A small helical binder meets a tryptophan at a mixed protein surface

The only tryptophan in this target lies on a β-strand, a broad aromatic surface with basic side chains close by. Beside the strands runs a helix near the end of the chain, whose exposed face mixes leucine, isoleucine and methionine with polar and charged residues. The target is a SWIM-type domain-containing protein from Clostridium, and the binder is a 93-residue helical miniprotein. All structures and binding outcomes described here are computed; none has been measured.

Target sequence: MKYDDFPYYLKYNNEEIQCHVFRWDNTLRAKCKYKNTLVECTCSYRKYLKDMSIIETMIKRHLKTIDEKGEEFYQHYKLKELMEILKS

Starting binder sequence: MDAAADLERIRSLIREGPTEENIKEIKRILERELKEARKLKDPRIEYEVEKMREKLRELERAIEKGSSDFKKALYAAEAAEAFLKIEQYLENQ

The tryptophan is target Trp24. In the starting model, binder helix 3 lies over the strands, where Tyr47 covers target Trp24, Thr27 and Arg29, and Glu54 forms salt bridges with target Arg29 and Lys31. Binder helices 1 and 4 lie against the target's C-terminal helix, with Ile14 on target Met83, Leu86 and Lys87, and Phe70 on target Gln75, His76 and Leu79. Each candidate below carries a few replacements and is compared with the parent sequence, the best design up to that point.

The first candidate combines Glu54Asn and Lys55Ser on helix 3 with Phe70Tyr on helix 4. Predicted affinity is much lower, and the parent sequence stands. In the parent, binder Glu54 pairs with target Arg29 and Lys31, while binder Lys55 pairs with target Glu40. The model finds no trustworthy placement for the new side chains, so their contacts cannot be described. Losing two charged partners at once may contribute, but the tyrosine is not separated from them.

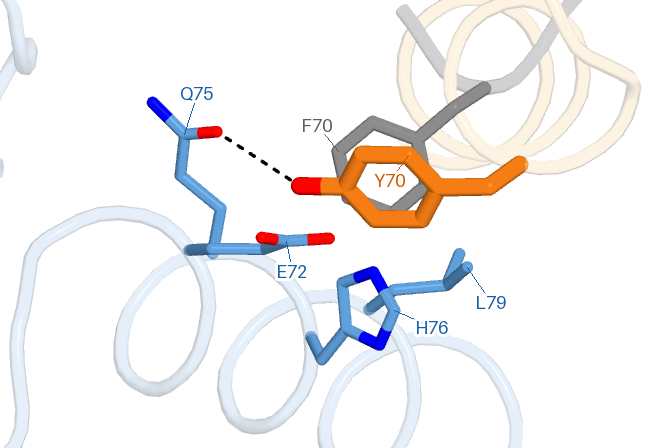
Close-up of Phe70Tyr, with the old side chain gray, the new one orange and the target's Glu72, Gln75, His76 and Leu79 blue. Here and below, any dashes link polar atoms that lie close in one sampled model; the discussion ignores those that don't recur across predictions.

Next come Arg11Lys on helix 1, Tyr47Gln on helix 3 and Ala80Gly on helix 4. Together they are predicted to impair binding, and the parent sequence is kept. Binder Arg11 hydrogen-bonds to the backbone of target Leu86; Lys11 reaches the backbone of target Ser88 instead. Gln47 still touches target Trp24 and Arg29 but loses Thr27, and Gly80 has almost no contact with target Leu86. Binder Ala73 gains target Leu79. A plausible reason is the loss of nonpolar surface at positions 47 and 80, though the three replacements cannot be told apart.

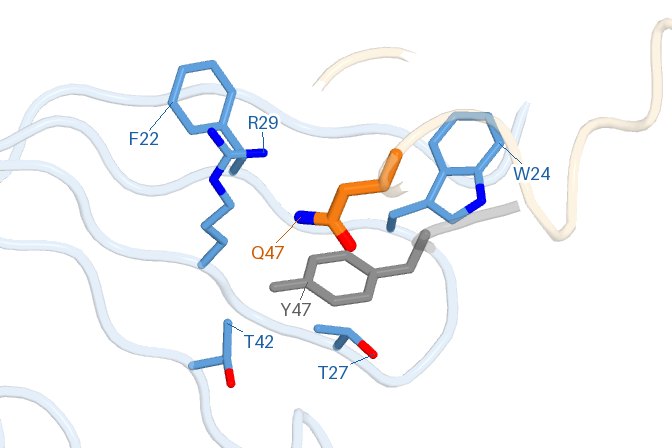
Close-up of Tyr47Gln with the target's Phe22, Trp24, Thr27, Arg29 and Thr42.

Glu46Leu and Glu54Gln on helix 3 are then joined with Phe70Thr on helix 4. Predicted affinity is essentially unchanged, so the parent sequence stays. Leu46 keeps target Trp24 but loses Met1, which binder Pro43 now touches. Gln54 exchanges its salt bridges for a hydrogen bond to target Arg29. Thr70 gives up target Leu79 yet hydrogen-bonds to His76, and binder Ala73 takes up Leu79. Binder Lys71 gains a hydrogen bond to the backbone of target Asn36, while Arg15 loses its bond to the backbone of Lys87. Gains and losses probably cancel.

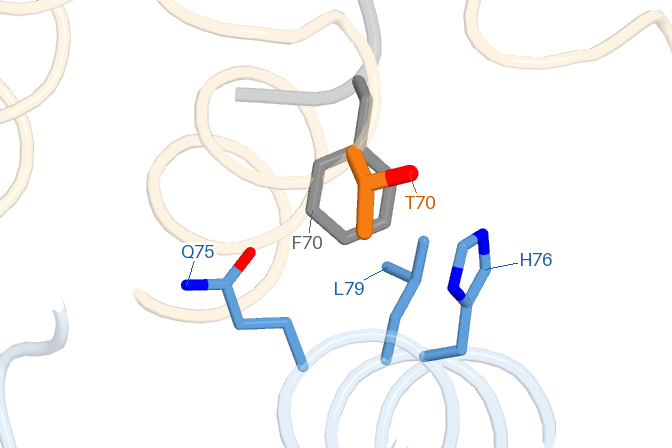
Close-up of Phe70Thr with the target's Gln75, His76 and Leu79.

Another candidate carries Glu46Lys, Tyr47Leu and Phe70Ile. Again the predicted affinity barely moves, and the parent sequence remains. Lys46 rests on target Trp24 without Met1; Leu47 keeps target Trp24 and Thr27 but not Arg29; Ile70 keeps target Gln75 and His76 but not Leu79, which binder Ala73 now covers. On helix 1, Arg11 gains target Lys87, Ile14 loses Leu86, and Arg15 loses its hydrogen bond to the backbone of Lys87. Leucine and isoleucine remain nonpolar, which may be why the smaller side chains cost so little here.

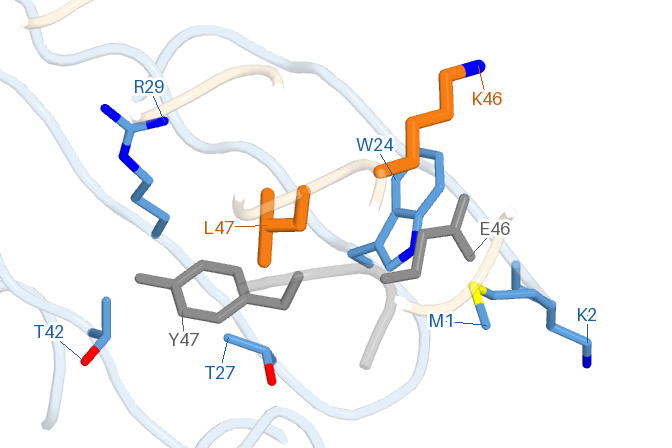
Close-up of Tyr47Leu and Glu46Lys with the target's Met1, Lys2, Trp24, Thr27, Arg29 and Thr42.

Ile14Trp, Glu54Trp and Leu74Glu place two large aromatic side chains and one acid at the interface. Predicted affinity is much lower, and the parent sequence is retained. Ile14 had lain on target Met83, Leu86 and Lys87, Glu54 had paired with target Arg29 and Lys31, and Leu74 had covered target Lys78 and Leu79. No reliable arrangement emerges for the replacements. The added bulk may be hard to accommodate, but which change does the damage is unknown.

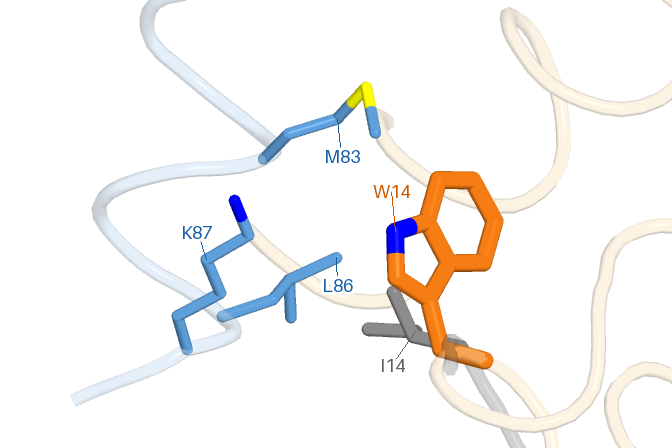
Close-up of Ile14Trp with the target's Met83, Leu86 and Lys87.

Ile14Leu on helix 1 is now combined with Glu78Phe and Glu81Ile on helix 4. The candidate is predicted to bind about as well as the parent sequence, which stays in place. Leu14 holds only target Met83. Phe78 covers target Glu40, Lys78 and Leu82 but cannot keep the salt bridge with Lys78, while Ile81 extends from target Leu82 to Ile85 and Leu86. Binder Tyr47 gains a hydrogen bond to target Arg29, but binder Lys51 and Lys55 come near the like-charged Arg29 and Lys31, and Arg15 loses the backbone of Lys87. Extra nonpolar contact may be offset by poorer charge pairing.

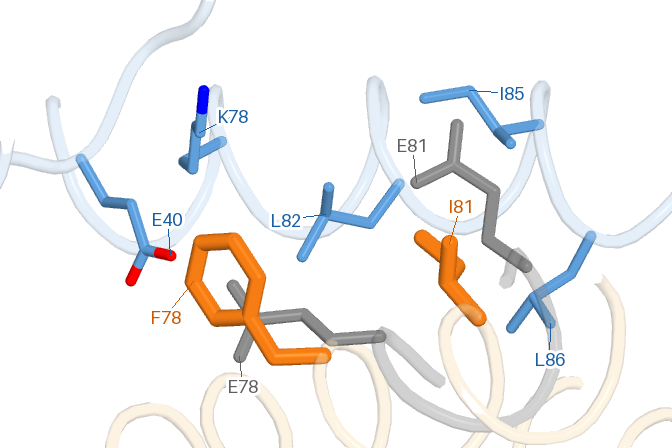
Close-up of Glu78Phe and Glu81Ile with the target's Glu40, Lys78, Leu82, Ile85 and Leu86.

Ile14Phe and Tyr47Phe give a candidate with higher predicted affinity, and it becomes the parent sequence. Phe14 covers target Met83 and Leu86, though no longer Lys87. Phe47 retains target Trp24, Thr27 and Arg29 and adds Thr42. Binder Arg11 also gains a hydrogen bond to the backbone of target Ile85. Both replacements supply a nonpolar ring, which plausibly suits these surfaces, but their shares of the gain are not resolved.

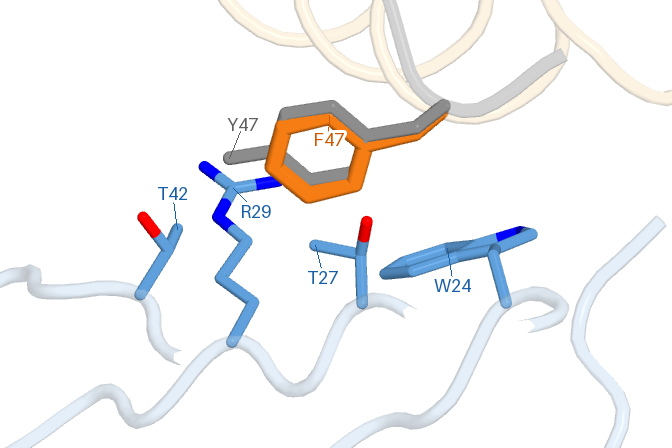
Close-up of Tyr47Phe with the target's Trp24, Thr27, Arg29 and Thr42.

Three acidic positions on helix 3 change next: Glu48Asp, Glu50Asp and Glu58Gln. Predicted affinity is much higher, and this candidate becomes the parent sequence. Asp48, where glutamate had no steady contact, pairs with target Arg29; Asp50, where glutamate had lain on Trp24, pairs with target Lys31. Gln58 touches nothing steadily, as before. The binder also settles differently: Pro43 meets target Tyr3, Arg44 meets Trp24 and Phe47 meets His20, while Glu46 gives up Trp24 and both its packing and its hydrogen bond at Met1. The two new charge pairs are a likely source of the gain, although the shift changes much else.

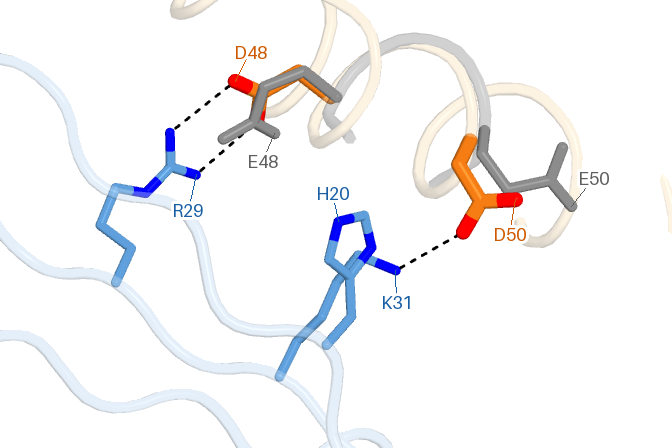
Close-up of Glu50Asp and Glu48Asp, the old binder laid onto the new pose, with the target's His20, Arg29 and Lys31.

Phe14Leu, Asp50Glu and Leu84Phe follow. Predicted affinity is much lower, so the parent sequence is unchanged. Leu14 keeps target Met83 but loses Leu86, Glu50 loses its salt bridge with Lys31, and Phe84 gains Ile85. The binder moves; Arg11 now lies on target Leu86, Glu46 on Met1 and Phe47 on Trp24. Hydrogen bonds from Arg11 and Arg15 to the backbones of Ile85 and Lys87 disappear, as does Pro43's contact with Tyr3. Glutamate has aspartate's charge but a longer side chain, so length may matter at position 50; the bundle does not prove it.

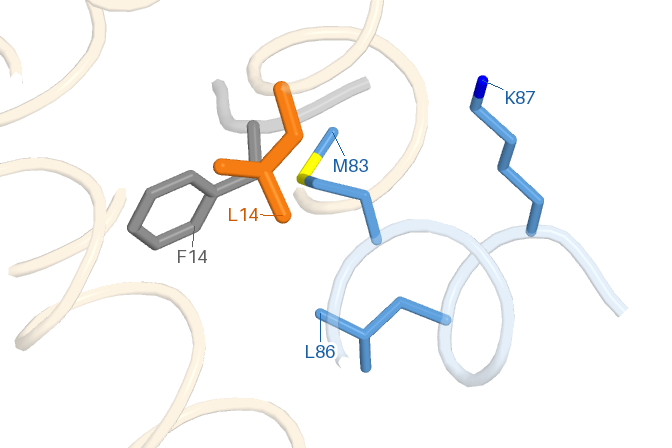
Close-up of Phe14Leu with the target's Met83, Leu86 and Lys87.

On helix 4, Leu74Tyr is paired with Glu78Asn. Predicted affinity stays level, and the parent sequence is kept. Leu74 lies on target Gln75 and Leu79; Tyr74 keeps Gln75 but exchanges Leu79 for Lys78. Asn78 gives up the salt bridge with target Lys78 and rests on Leu82. Binder Lys51 also loses its contact with target Lys31. The new contacts seem to make up for the lost ones, which suggests that the charge pair at position 78 is not indispensable.

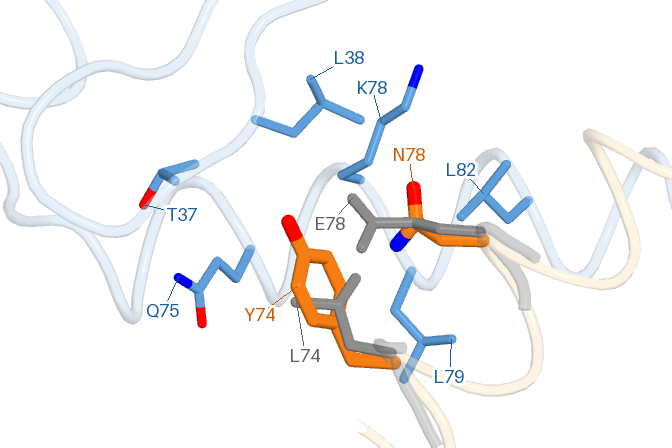
Close-up of Leu74Tyr and Glu78Asn with the target's Thr37, Leu38, Gln75, Lys78, Leu79 and Leu82.

The same Leu74Tyr now appears with Arg11Lys, and this pair is predicted to impair binding. The parent sequence stands. Arg11 hydrogen-bonds to the backbones of target Ile85 and Leu86 and lies on Ser88; Lys11 keeps only faint contact with Leu86 and Ser88. Tyr74 again touches target Gln75 and Lys78. Binder Glu78 moves from target Lys78, losing its salt bridge, to Leu82, and binder Lys51 leaves Lys31. Since Tyr74 costs nothing evident alongside Asn78, suspicion falls on Lys11: it keeps the positive charge but offers fewer hydrogen-bonding groups.

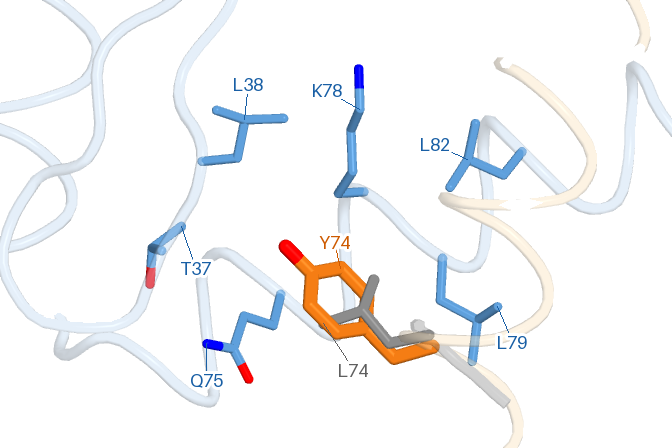
Close-up of Leu74Tyr with the target's Thr37, Leu38, Gln75, Lys78, Leu79 and Leu82.

Arg44Gly, Phe70Met and Glu78Asn make up the following candidate, whose predicted affinity is much lower. The parent sequence is retained. Arg44 had covered target Tyr3 and Trp24; Gly44 has no steady contact. Met70 keeps target Gln75, His76 and Leu79, while Asn78 only grazes Leu82 and loses Lys78. The binder shifts, bringing Phe47 onto target Trp24 and Thr27 and Asp50 onto Trp24, while Arg11 and Arg15 lose hydrogen bonds to the backbones of Ile85 and Lys87, and Arg15 its packing on Lys87. The missing side chain at position 44 is a reasonable suspect, not an isolated cause.

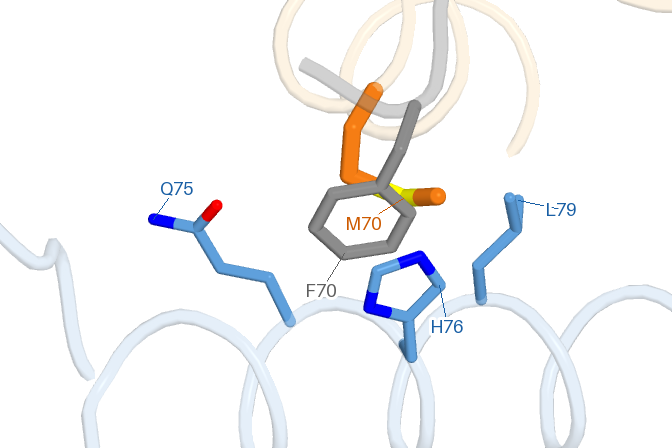
Close-up of Phe70Met with the target's Gln75, His76 and Leu79.

Phe47Leu on helix 3 joins Ala77Gly on helix 4. Together they lower predicted affinity sharply, and the parent sequence remains. Phe47 now covers target His20, Phe22, Arg29, Ala30 and Lys31, and Ala77 touches target Leu82. The model offers no dependable placement for either replacement. Leucine is smaller and lacks the ring, and glycine tends to loosen helices; either could matter.

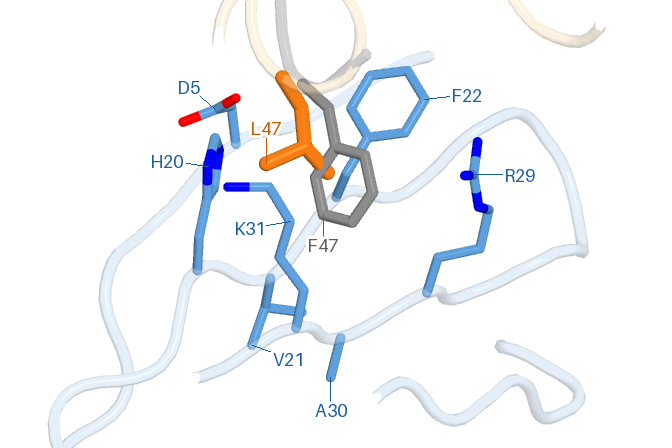
Close-up of Phe47Leu, the variant laid onto the earlier design's pose, with the target's Asp5, His20, Val21, Phe22, Arg29, Ala30 and Lys31.

Arg15Gln on helix 1 and Glu78His on helix 4 are tested together. They are predicted to impair binding severely, leaving the parent sequence in place. Arg15 packs against target Lys87 and hydrogen-bonds to its backbone; Gln15 has no steady contact. His78 exchanges target Lys78 and its salt bridge for Leu82. In the shifted placement, Glu46 and Phe47 touch target Trp24 and Glu54 pairs with Lys31, but Arg11 loses the backbone of Ile85, Pro43 loses Tyr3 and Arg44 loses Trp24. Glutamine's shorter, uncharged side chain may fail to hold the helix end, though histidine shares the blame.

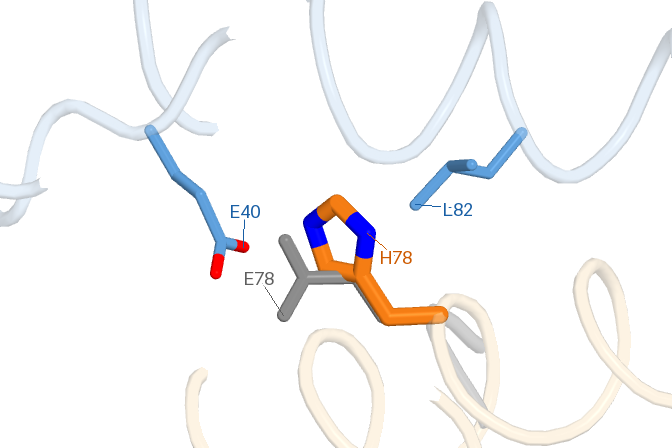
Close-up of Glu78His, the old binder laid onto the new pose, with the target's Glu40 and Leu82.

Lys41Gly in a loop, Lys55Gln on helix 3 and Phe70Met on helix 4 come next. Predicted affinity is higher, and this candidate becomes the parent sequence. Position 41 has no steady contact before or after, and Gln55 stays on target Leu38 as Lys55 did. Met70 keeps target Gln75 and His76 and exchanges Leu79 for Glu72. Binder Leu74 gains target Lys78, while Lys71 loses a hydrogen bond to Gln75. Methionine's flexible, nonpolar side chain may suit this mixed patch, but the contacts change too little to explain the gain firmly.

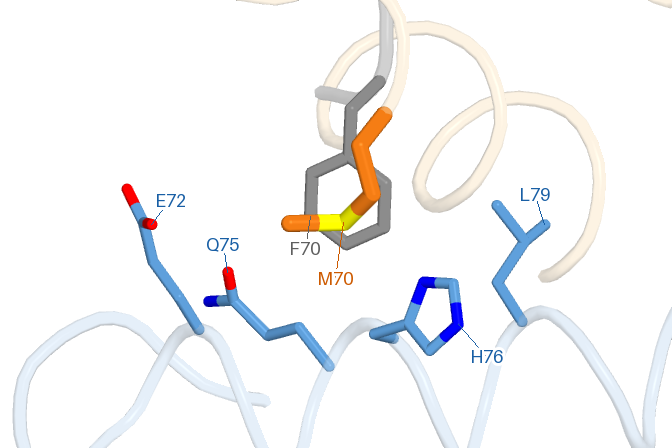
Close-up of Phe70Met with the target's Glu72, Gln75, His76 and Leu79.

Two helix 3 replacements, Arg44Glu and Lys51Gly, are predicted to impair binding, so the parent sequence holds. Glu44 keeps target Tyr3 but loses Trp24. Lys51 had covered target Lys31, Leu38 and Glu40, with a salt bridge to Glu40 and an unfavorable closeness to Arg29; Gly51 barely reaches Lys31. The backbone of binder Phe47 gains a hydrogen bond to target Lys31, but its contact with Ala30 goes, as does binder Tyr89's with Phe22. Binder Glu78 is no longer close to the like-charged Glu40. Lost side-chain coverage is the likeliest common thread.

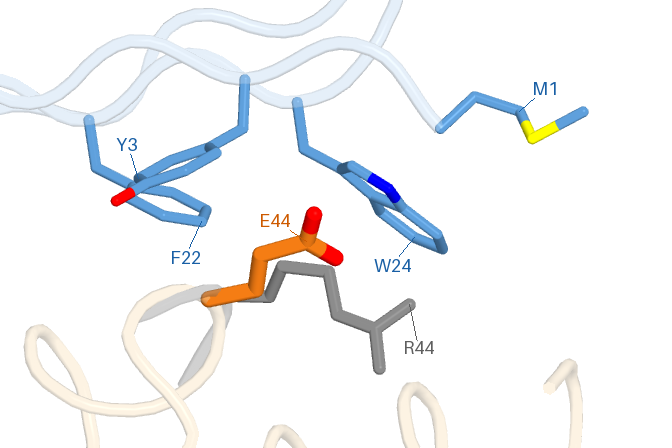
Close-up of Arg44Glu with the target's Met1, Tyr3, Phe22 and Trp24.

Phe14Leu returns, now with Asp50Phe and Met70Leu. Predicted affinity is much lower, and the parent sequence is kept. Leu14 again holds target Met83 without Leu86. Phe50 lies on target Phe22 but cannot pair with Lys31, and Leu70 loses Glu72 while keeping Gln75 and His76. The binder shifts, with Arg11 on target Leu86 and Glu46 and Phe47 on Trp24; Arg11 loses the backbone of Ile85, and Arg15 loses all contact with Lys87. Losing the acid beside a lysine is a plausible cost, though not a separable one.

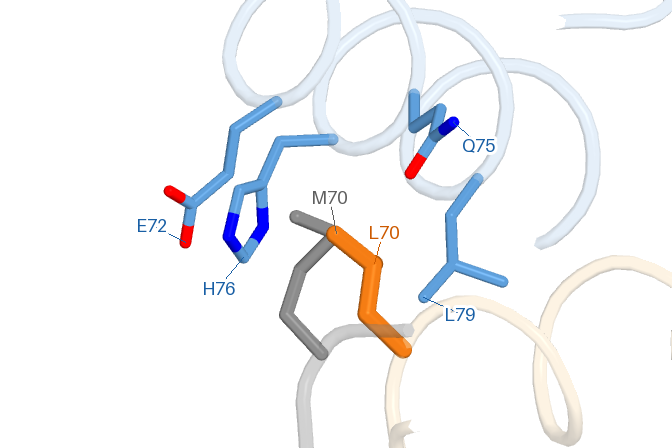
Close-up of Met70Leu with the target's Glu72, Gln75, His76 and Leu79.

Gln55Arg, Ala77Gly and Glu78Lys form another candidate with much lower predicted affinity, and the parent sequence stays. Gln55 had lain on target Leu38 and Ala77 on Leu82. Binder Glu78 had touched target Leu38 and Lys78, pairing with the lysine despite the nearby Glu40. No convincing placement is found for the new side chains. Lys78 on the binder would bring a positive charge toward the target's own Lys78, one possible reason among three replacements.

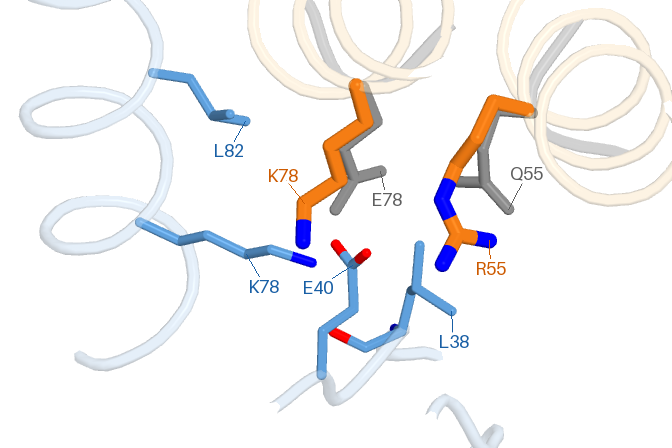
Close-up of Glu78Lys and Gln55Arg, the variant laid onto the earlier design's pose, with the target's Leu38, Glu40, Lys78 and Leu82.

Arg11Trp on helix 1 and Ala77Tyr on helix 4 also lower predicted affinity greatly, and the parent sequence is not displaced. Arg11 had hydrogen-bonded to the backbones of target Ile85 and Leu86, and Ala77 had fitted against Leu82. Neither replacement receives a believable placement. Both are bulky, and tryptophan cannot replace arginine's charge; crowding against the target helix is a fair inference.

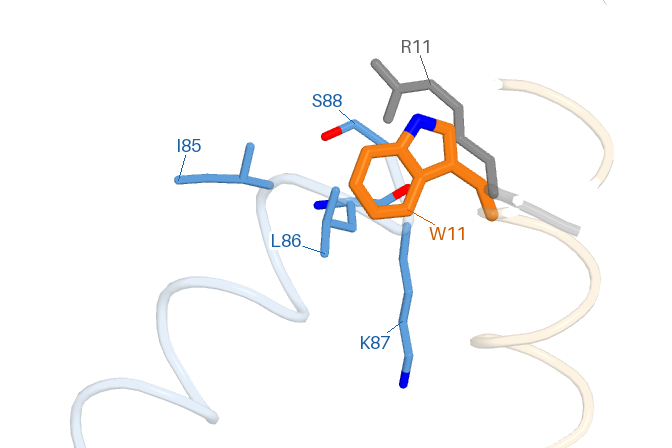
Close-up of Arg11Trp, the variant laid onto the earlier design's pose, with the target's Ile85, Leu86, Lys87 and Ser88.

The best design overall is therefore the candidate that brought in Lys41Gly, Lys55Gln and Phe70Met, on top of Ile14Phe, Tyr47Phe, Glu48Asp, Glu50Asp and Glu58Gln. Its predicted affinity is much higher than the starting design's, and its modelled interface is confident.

Final binder sequence: MDAAADLERIRSLFREGPTEENIKEIKRILERELKEARKLGDPRIEFDVDKMREQLRQLERAIEKGSSDMKKALYAAEAAEAFLKIEQYLENQ

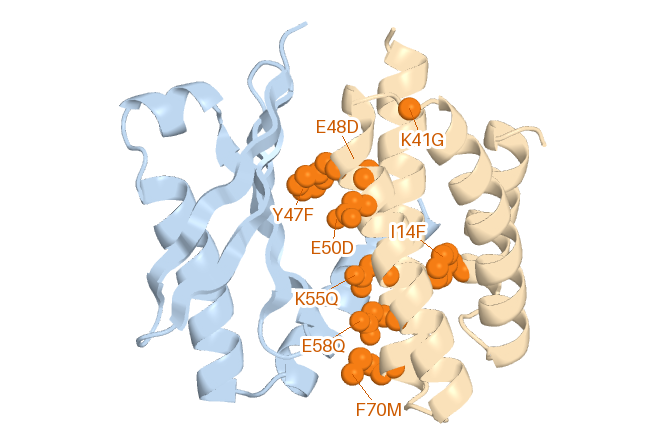
The whole final complex, with the target pale blue, the binder pale orange and the side chains that differ from the start as orange spheres.

For the target's strands, the predictions favor a nonpolar aromatic side chain at binder position 47, where phenylalanine covers target His20, Val21, Phe22, Arg29, Ala30 and Lys31. Leucine was tolerated there in the early placement, but accompanies a sharp loss in the later one. Aspartates at 48 and 50 suit target Arg29 and Lys31; both glutamate and phenylalanine at 50 appear only in much weaker candidates. Arg44, over target Tyr3 and Trp24, and Lys51, paired with Glu40, also look worth keeping, although their replacements were never tested alone.

For the target's C-terminal helix, the predictions favor arginines at 11 and 15 that hydrogen-bond to the backbones of Ile85, Leu86 and Lys87. Every replacement tried at either position accompanies a loss. Phenylalanine at 14 suits Met83 and Leu86, while tryptophan there appears only in a failed bundle. Position 70 accepts several side chains, with methionine in the best design. Position 77 is best left as alanine, since glycine and tyrosine both come with large losses. Position 78 tolerates phenylalanine or asparagine in some settings, but histidine and lysine appear only in much weaker candidates.

What to avoid, then, is bulk where a small residue fits closely, positive charge added beside the target's lysines, and glycine where a side chain covers the surface. Because most replacements came in groups, these are preferences of the model, to be tested one at a time.